The starting design was a nanobody (VHH) modelled against a DUF4258 domain-containing protein from Synechococcales, possibly just one domain of it. Residues are numbered sequentially along each chain, not by an antibody scheme.

Target sequence: MQFSQHALDKCALYGVNPELVQDALASGETFLDLNRGGSRARVFEFLDRPWVAVLTPDDARVITVYPTDQRTVEARRAGGRWLFLNR

Starting nanobody: QVQLVESGGGLVQAGGSLRLSCAASGYTSSIGAAGWYRQAPGKERELVAGISRSGGATYYADSVKGRFTISRDNAKNTVYLQMNSLKPEDTAVYYCAADSATPKRLAYWGQGTQVTVSS

Modelled complex:
């Protein structure tokens, strides 16, 4: 999976290795963000917390990546904003 | 115990219409984000249409845009799929699913309803 320059800049900002992030996101859960036209958000565990990778529709490219927390993930699901893609 | 029960499937000729319903029971509040998924023989299950908890945001796969409409009635805990201008390639088992809104479980799934579109 390719990282955009913006995604690489985010990895640098957070002090994380993009190759390790790429390995971790492979096992994440992908959601459609219904409030953003069905853009793909992959939630994955990395460094003992949840992170989000925003993906292109073909899953070929990481647009951006950021750390989050379990409360935010649960709120996105409970608020009905995120719909699981395939599970 | 949450249950999702689909209804409204059947056999229809191309160009026809069907309305699927997905009734949820066992919820203490309205169901969360929900979707209709379909699986044709030999193919992976795909998301066809999705709807937010409020009903204010929707998503459609390109193959069904303009022909299918997802809606919900939160007072009845029911999600609908209106399918118009049906084509033989729409033939599949259609599943309703909803986010469980819990960390332990991703989703609740219905058992599926067969839709067969003859040419």
């Amino acid at each position: 999976m390719q990282f955009s320059q913006h995604a690489l800049d985010k990895c640098a900002l957070y002090g994380v290795n993009p190759e390790l992030v790429q390995d971790a996101l492979a096992s994440g859960e992908t959601f459609l963000d219904l409030n953003r036209g069905g853009s793909r958000a992959r939630v994955f565990e990395f460094l003992d917390r949840p992170w989000v990778a925003v993906l292109t529709p073909d899953d070929a490219r990481v647009i951006t990546v950021y750390p989050t927390d379990q409360r935010t993930v649960e709120a996105r699901r409970a608020g009905g904003r995120w719909l699981f893609l395939n599970r | 115990q949450v249950q999702l029960v689909e209804s409204g499937g059947g056999l229809v000729q191309a160009g026809g219409s069907l309305r699927l319903s997905c009734a949820a029971s066992g919820y203490t509040s309205s169901i969360g984000a929900a979707g209709w998924y379909r699986q044709a023989p030999g193919k992976e299950r795909e998301l066809v249409a999705g709807i937010s908890r409020s009903g204010g945001a929707t998503y459609y796969a390109d193959s069904v845009k303009g022909r299918f409409t997802i809606s919900r009635d939160n007072a009845k805990n029911t999600v609908y799929l209106q399918m118009n201008s049906l084509k033989p390639e729409d033939t599949a088992v259609y599943y309703c699913a909803a986010d469980s809104a819990t960390p332990k479980r991703l989703a609740y799934w219905g058992q599926g309803t067969q839709v067969t579109v003859s040419s």

The nanobody sat against a strand of the target and the helix preceding it. Its framework residues Y37 and W109 joined A97, L106 and A107 of CDR3 around target F84, while binder A33 and L47 lay against target L83. CDR2 reached target L32 and L34, and CDR3 ran along the helix, where binder D99 formed a salt bridge with target R77.

Nothing was measured in a laboratory: every structure was computed, and each effect was judged from the predicted interface.

## Variant 1: A33F and S52N

Combining A33F in CDR1 with S52N in CDR2 gave a large predicted loss. Binder A33 had rested on target G80 and L83, while S52 only grazed target L34 and G80. The variant could not be placed reliably. A phenyl ring may have been too big for the alanine's space, but the two mutations were not separated here.

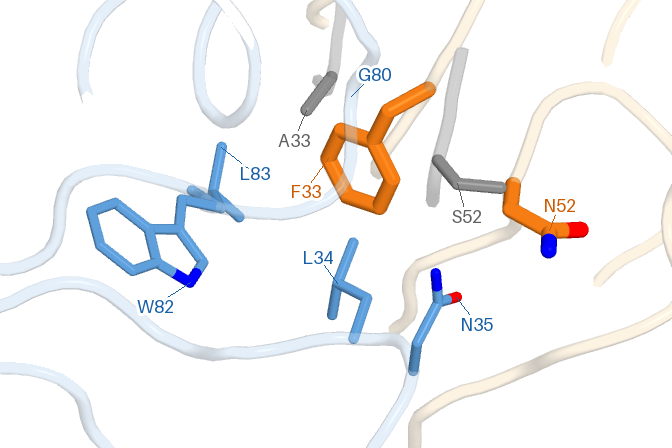
A33F and S52N near target L34, N35, G80 and L83, with old side chains in gray, new ones in orange and target residues in blue. In every panel, a dashed line is a polar contact in that particular model; the text follows the consensus of the predictions, so the two can differ.

## Variant 2: G50L and R53K

The CDR2 pair G50L and R53K was predicted to impair binding severely. Binder G50 had lain just within reach of target L34 and L83, and R53 had hydrogen-bonded to the backbone of target A78. No dependable pose emerged. Leucine adds bulk where glycine has none, and lysine keeps arginine's charge but not its hydrogen-bonding geometry, so either could have been responsible.

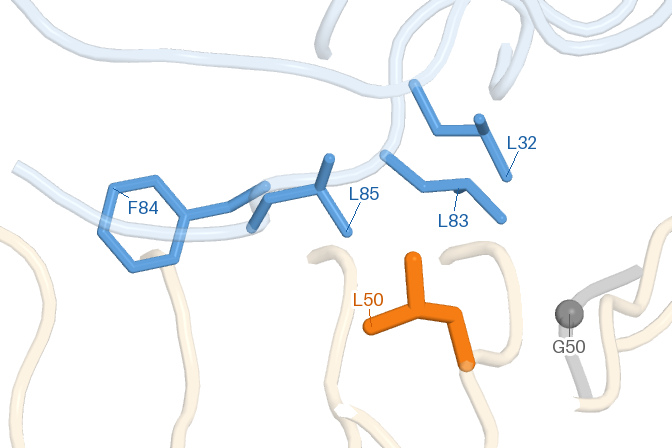
G50L beside target L32, L83, F84 and L85.

## Variant 3: G35L and A107M

With G35L and A107M, the nanobody was a far poorer predicted binder. Its G35 had brushed target L83, and its A107 had packed against target F84. Both replacements were larger and hydrophobic and may have crowded the strand, though the modelled complex was too uncertain to show this.

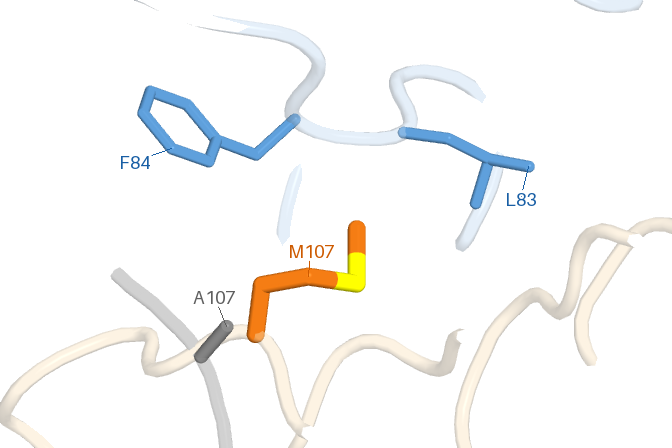
A107M beside target L83 and F84.

## Variant 4: D99F and P103N

The CDR3 mutations D99F and P103N were computed to be strongly unfavorable. Phenylalanine could not keep the salt bridge from binder D99 to target R77, and asparagine replaced a loop-stiffening proline that had leaned on target E74. Without a trustworthy pose, their effects could not be told apart.

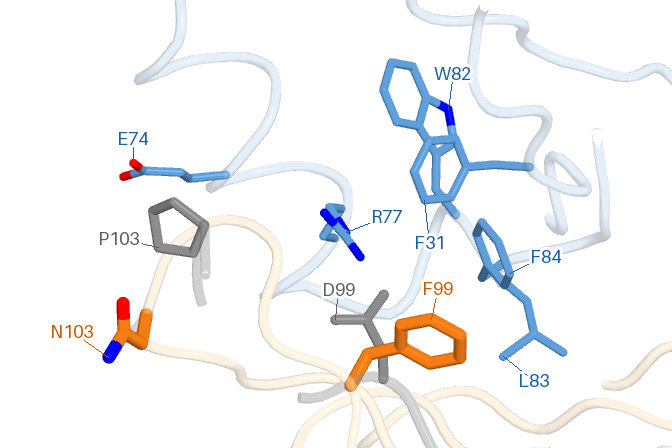
D99F and P103N among target F31, E74, R77 and F84.

## Variant 5: G50L and D99H

A large predicted loss followed from G50L with D99H, again with no reliable pose. Histidine removed the negative charge facing target R77, and leucine added bulk near target L34 and L83. G50L had now appeared in two heavy losses, which cast suspicion on it without isolating it.

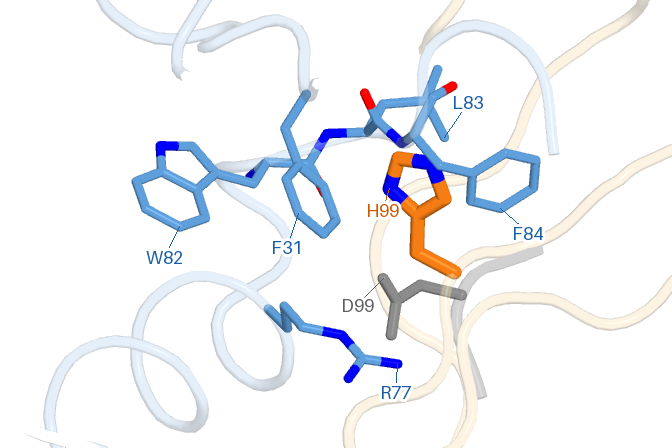
D99H near target F31, R77 and F84, with the variant laid onto the earlier design's pose.

## Variant 6: A34V and Y59W

Together, A34V and Y59W were predicted to improve binding. Binder residue 34 barely reached target L83 as either alanine or valine. W59 kept the tyrosine's contact with target L32 and extended to target G38, so its broader ring plausibly covered more surface, although valine may also have contributed. Elsewhere, binder D99 gained packing on target F84, while S100 and T102 lost hydrogen bonds to target R77. This variant became the working design.

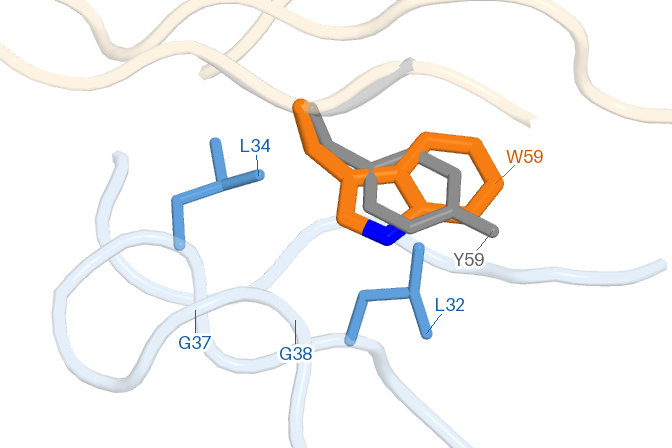
Y59W beside target L32, L34 and G38.

## Variant 7: S52N

On its own, S52N produced a predicted gain. Where serine had only skimmed the target, asparagine packed on target L34 and hydrogen-bonded to target N35. The longer side chain apparently brought its amide within reach of a polar partner in this loop. The result also pointed to A33F as the likelier problem in variant 1, though the background had since changed. N52 was carried forward.

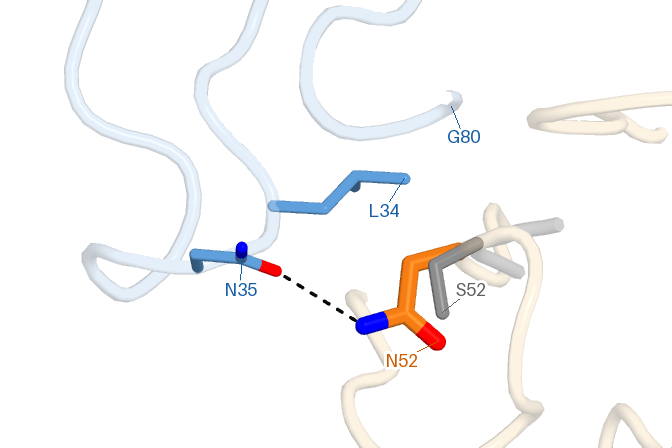
S52N beside target L34, N35 and G80.

## Variant 8: I51L and A101V

I51L with A101V made a poorer predicted binder than the working design. Binder residue 51 remained at the fringe of target L34. A101 had packed on target R77 and A78, whereas valine retained only A78, perhaps because its branched side chain fitted the helix less well. Added packing from binder R53 onto target G79 and G80 did not compensate.

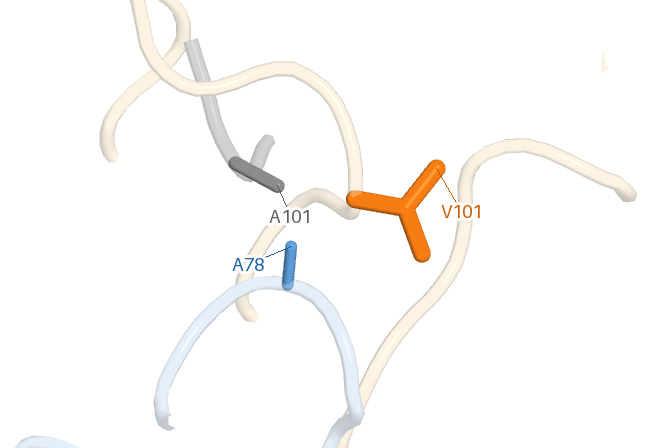
A101V beside target A78, with the old binder laid onto the new pose.

## Variant 9: W59Y and K104R

The reversion W59Y, paired with K104R, was computed to be unfavorable. Tyrosine still lay on target L32 but no longer reached G38, and binder residue 104 had no lasting target contact in either form. Binder D99 also lost a salt bridge to target R87. The outcome was consistent with a preference for the larger ring at 59, without proving it.

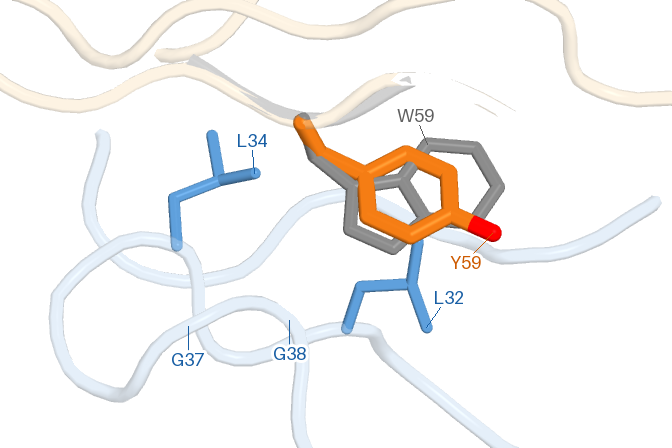
W59Y beside target L32, L34 and G38.

## Variant 10: W59Y and D99T

Pairing W59Y with D99T brought a large predicted loss. Binder residue 59 again gave up target G38. Threonine packed on target F31 and R77 and hydrogen-bonded to the backbone of target W82 and F84, but the aspartate's salt bridges to target R77 and R87 were gone. The loss exceeded that of variant 9, suggesting that a small polar side chain was a poor substitute here.

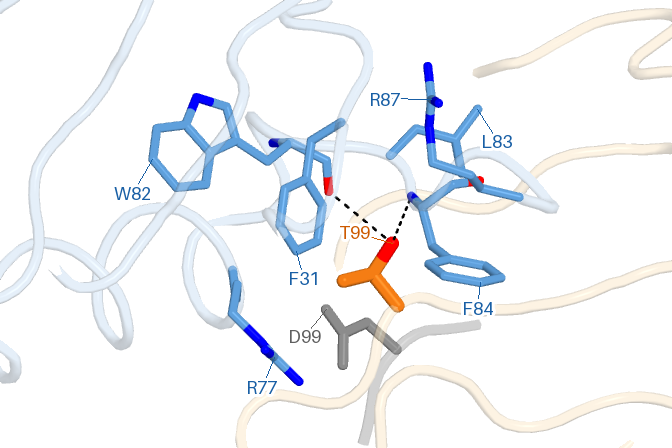
D99T among target F31, R77, W82, F84 and R87.

## Variant 11: A97L and A98F

The neighboring mutations A97L and A98F were predicted to weaken binding. Binder A97 had packed on target F84, and A98 had touched it lightly. Leucine made only marginal contact and phenylalanine none that persisted, while binder D99 lost its packing on target R77 and F84. Larger side chains thus gave less contact, possibly by displacing the base of CDR3.

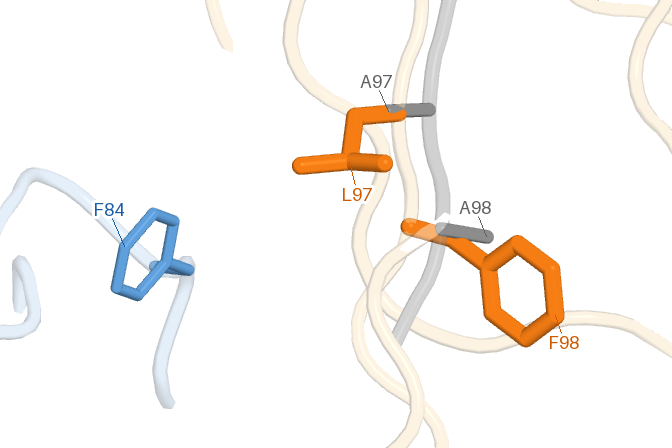
A97L and A98F beside target F84.

## Variant 12: D99L and A101P

D99L with A101P yielded a better predicted binder. Leucine gave up the salt bridges to target R77 and R87 but packed against target F31, R77, W82, L83 and F84. This largely nonpolar site probably rewarded a well-fitting hydrophobic side chain more than a charge.

Binder P101 touched the helix more lightly than alanine had, though it may have helped by stiffening CDR3, so the credit could not be divided. Binder A33 gained contact with target R81, while W59 lost target G38. Both mutations entered the working design.

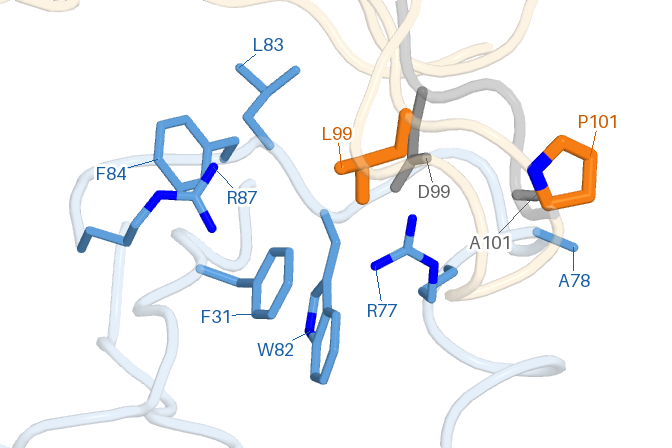
D99L and A101P among target F31, R77, A78, W82, L83 and F84.

## Variant 13: K104R and A107D

Adding K104R and A107D was computed to be favorable. Binder R104 only brushed target Q70. A107 had by now no stable target contact, but aspartate in its place formed a salt bridge with target R77, while binder T102 and R105 lost backbone hydrogen bonds to that arginine.

The new charge pair was the likelier source of the gain, although it was not tested alone. Target R77 once more had an acidic partner, with leucine still filling the adjacent nonpolar site. Both mutations were kept.

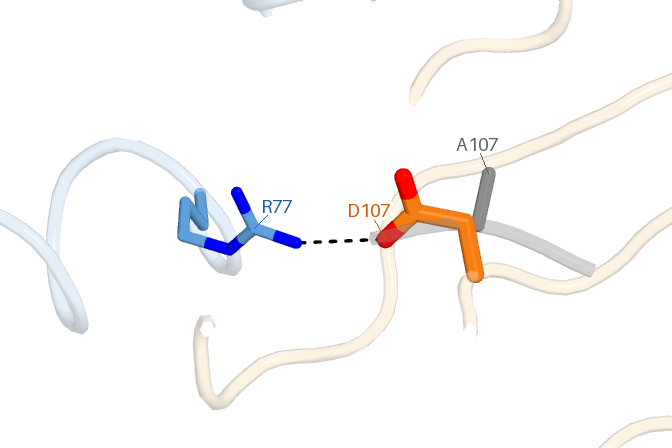
A107D beside target R77.

## Variant 14: L99A and P103V

L99A and P103V together were predicted to impair binding greatly. Binder L99 had packed on target F31, R77, W82 and F84, whereas alanine scarcely reached R77. P103 had rested on target Q70 and R77, and valine made no sustained contact. Binder Y37 also lost its packing on target F84. Emptying the nonpolar site and loosening the loop could both have contributed.

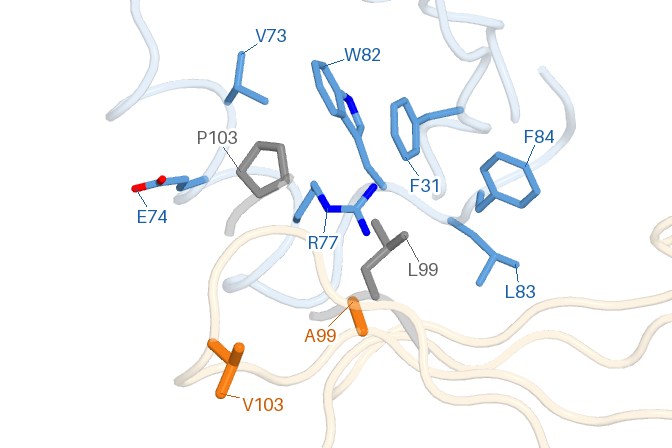
L99A and P103V among target F31, E74, R77, W82 and F84.

## Variant 15: N52D

The single mutation N52D led to a predicted loss. Aspartate preserved the packing on target L34 but not the hydrogen bond to target N35. The two side chains are nearly the same size, but only asparagine can donate a hydrogen bond, and aspartate's charge is costly to shield from water. As with the earlier serine, the poorer result coincided with the absence of the N35 bond.

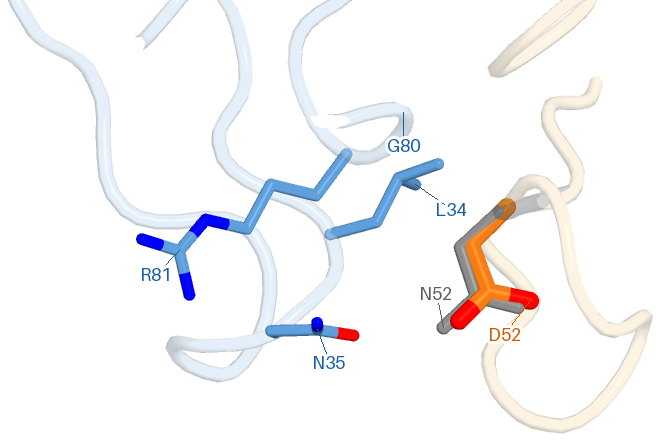
N52D beside target L34, N35, G80 and R81.

## Variant 16: V34H

V34H alone made the nanobody a much poorer predicted binder. Histidine, like valine, barely met target L83, so the direct contacts did not explain the result. Packing was lost elsewhere, between binder A33 and target R81, Y37 and target F84, and L47 and target L85. This position usually faces into the nanobody core, where a bulky polar ring may have disturbed the binding surface from beneath.

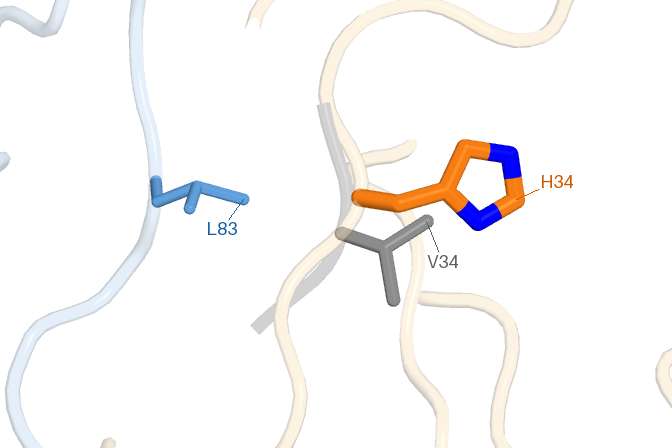
V34H near target L83.

## Variant 17: V34G and G50M

The combination of V34G and G50M was computed to be highly unfavorable, and no credible pose was found. Both original binder residues had been at the edge of target L83, and G50 also near target L34. Glycine at 34 may have left a cavity in the nanobody, while methionine at 50 may have obstructed the target's approach.

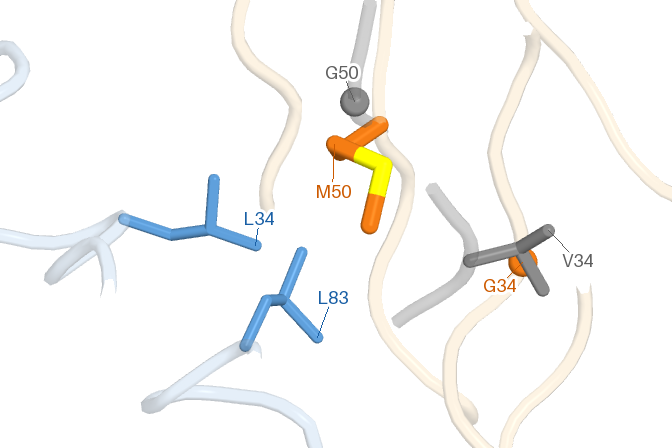
G50M and V34G near target L34 and L83.

## What the predictions favor

The best design was variant 13, carrying A34V, S52N, Y59W, D99L, A101P, K104R and A107D. It was a far better predicted binder than the start, and its interface was modelled with confidence.

Final nanobody: QVQLVESGGGLVQAGGSLRLSCAASGYTSSIGAVGWYRQAPGKERELVAGINRSGGATWYADSVKGRFTISRDNAKNTVYLQMNSLKPEDTAVYYCAALSPTPRRLDYWGQGTQVTVSS

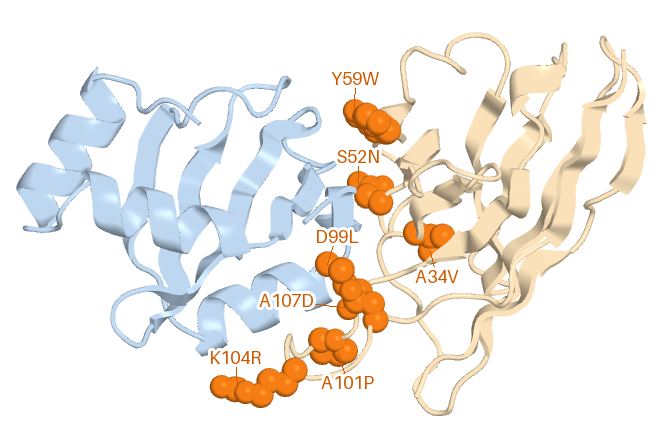
The whole final complex, with the target pale blue, the binder pale orange and side chains that differ from the start as orange spheres.

The predictions favored hydrophobic packing on the target's strands: leucine at binder 99 against target F31, W82 and F84, and tryptophan at 59 over target L32. Binder A33, Y37 and L47, the last two never varied, covered the stretch from target G80 to L85. Around this packing, the preferred polar groups were an amide at binder 52 for target N35 and an acid at 107 for target R77. Binder R53 bonded to the target backbone at A78 and G80, and P103 rested on the helix.

The predictions disfavored aspartate at binder 52 and histidine in place of the compact valine at 34. Designs also fared poorly with added bulk at binder 33, 35, 50, 97 or 98, with alanine, threonine or an aromatic ring at 99, or without P103. Those changes all came in pairs, so they were weaker evidence than the single mutations at 34 and 52.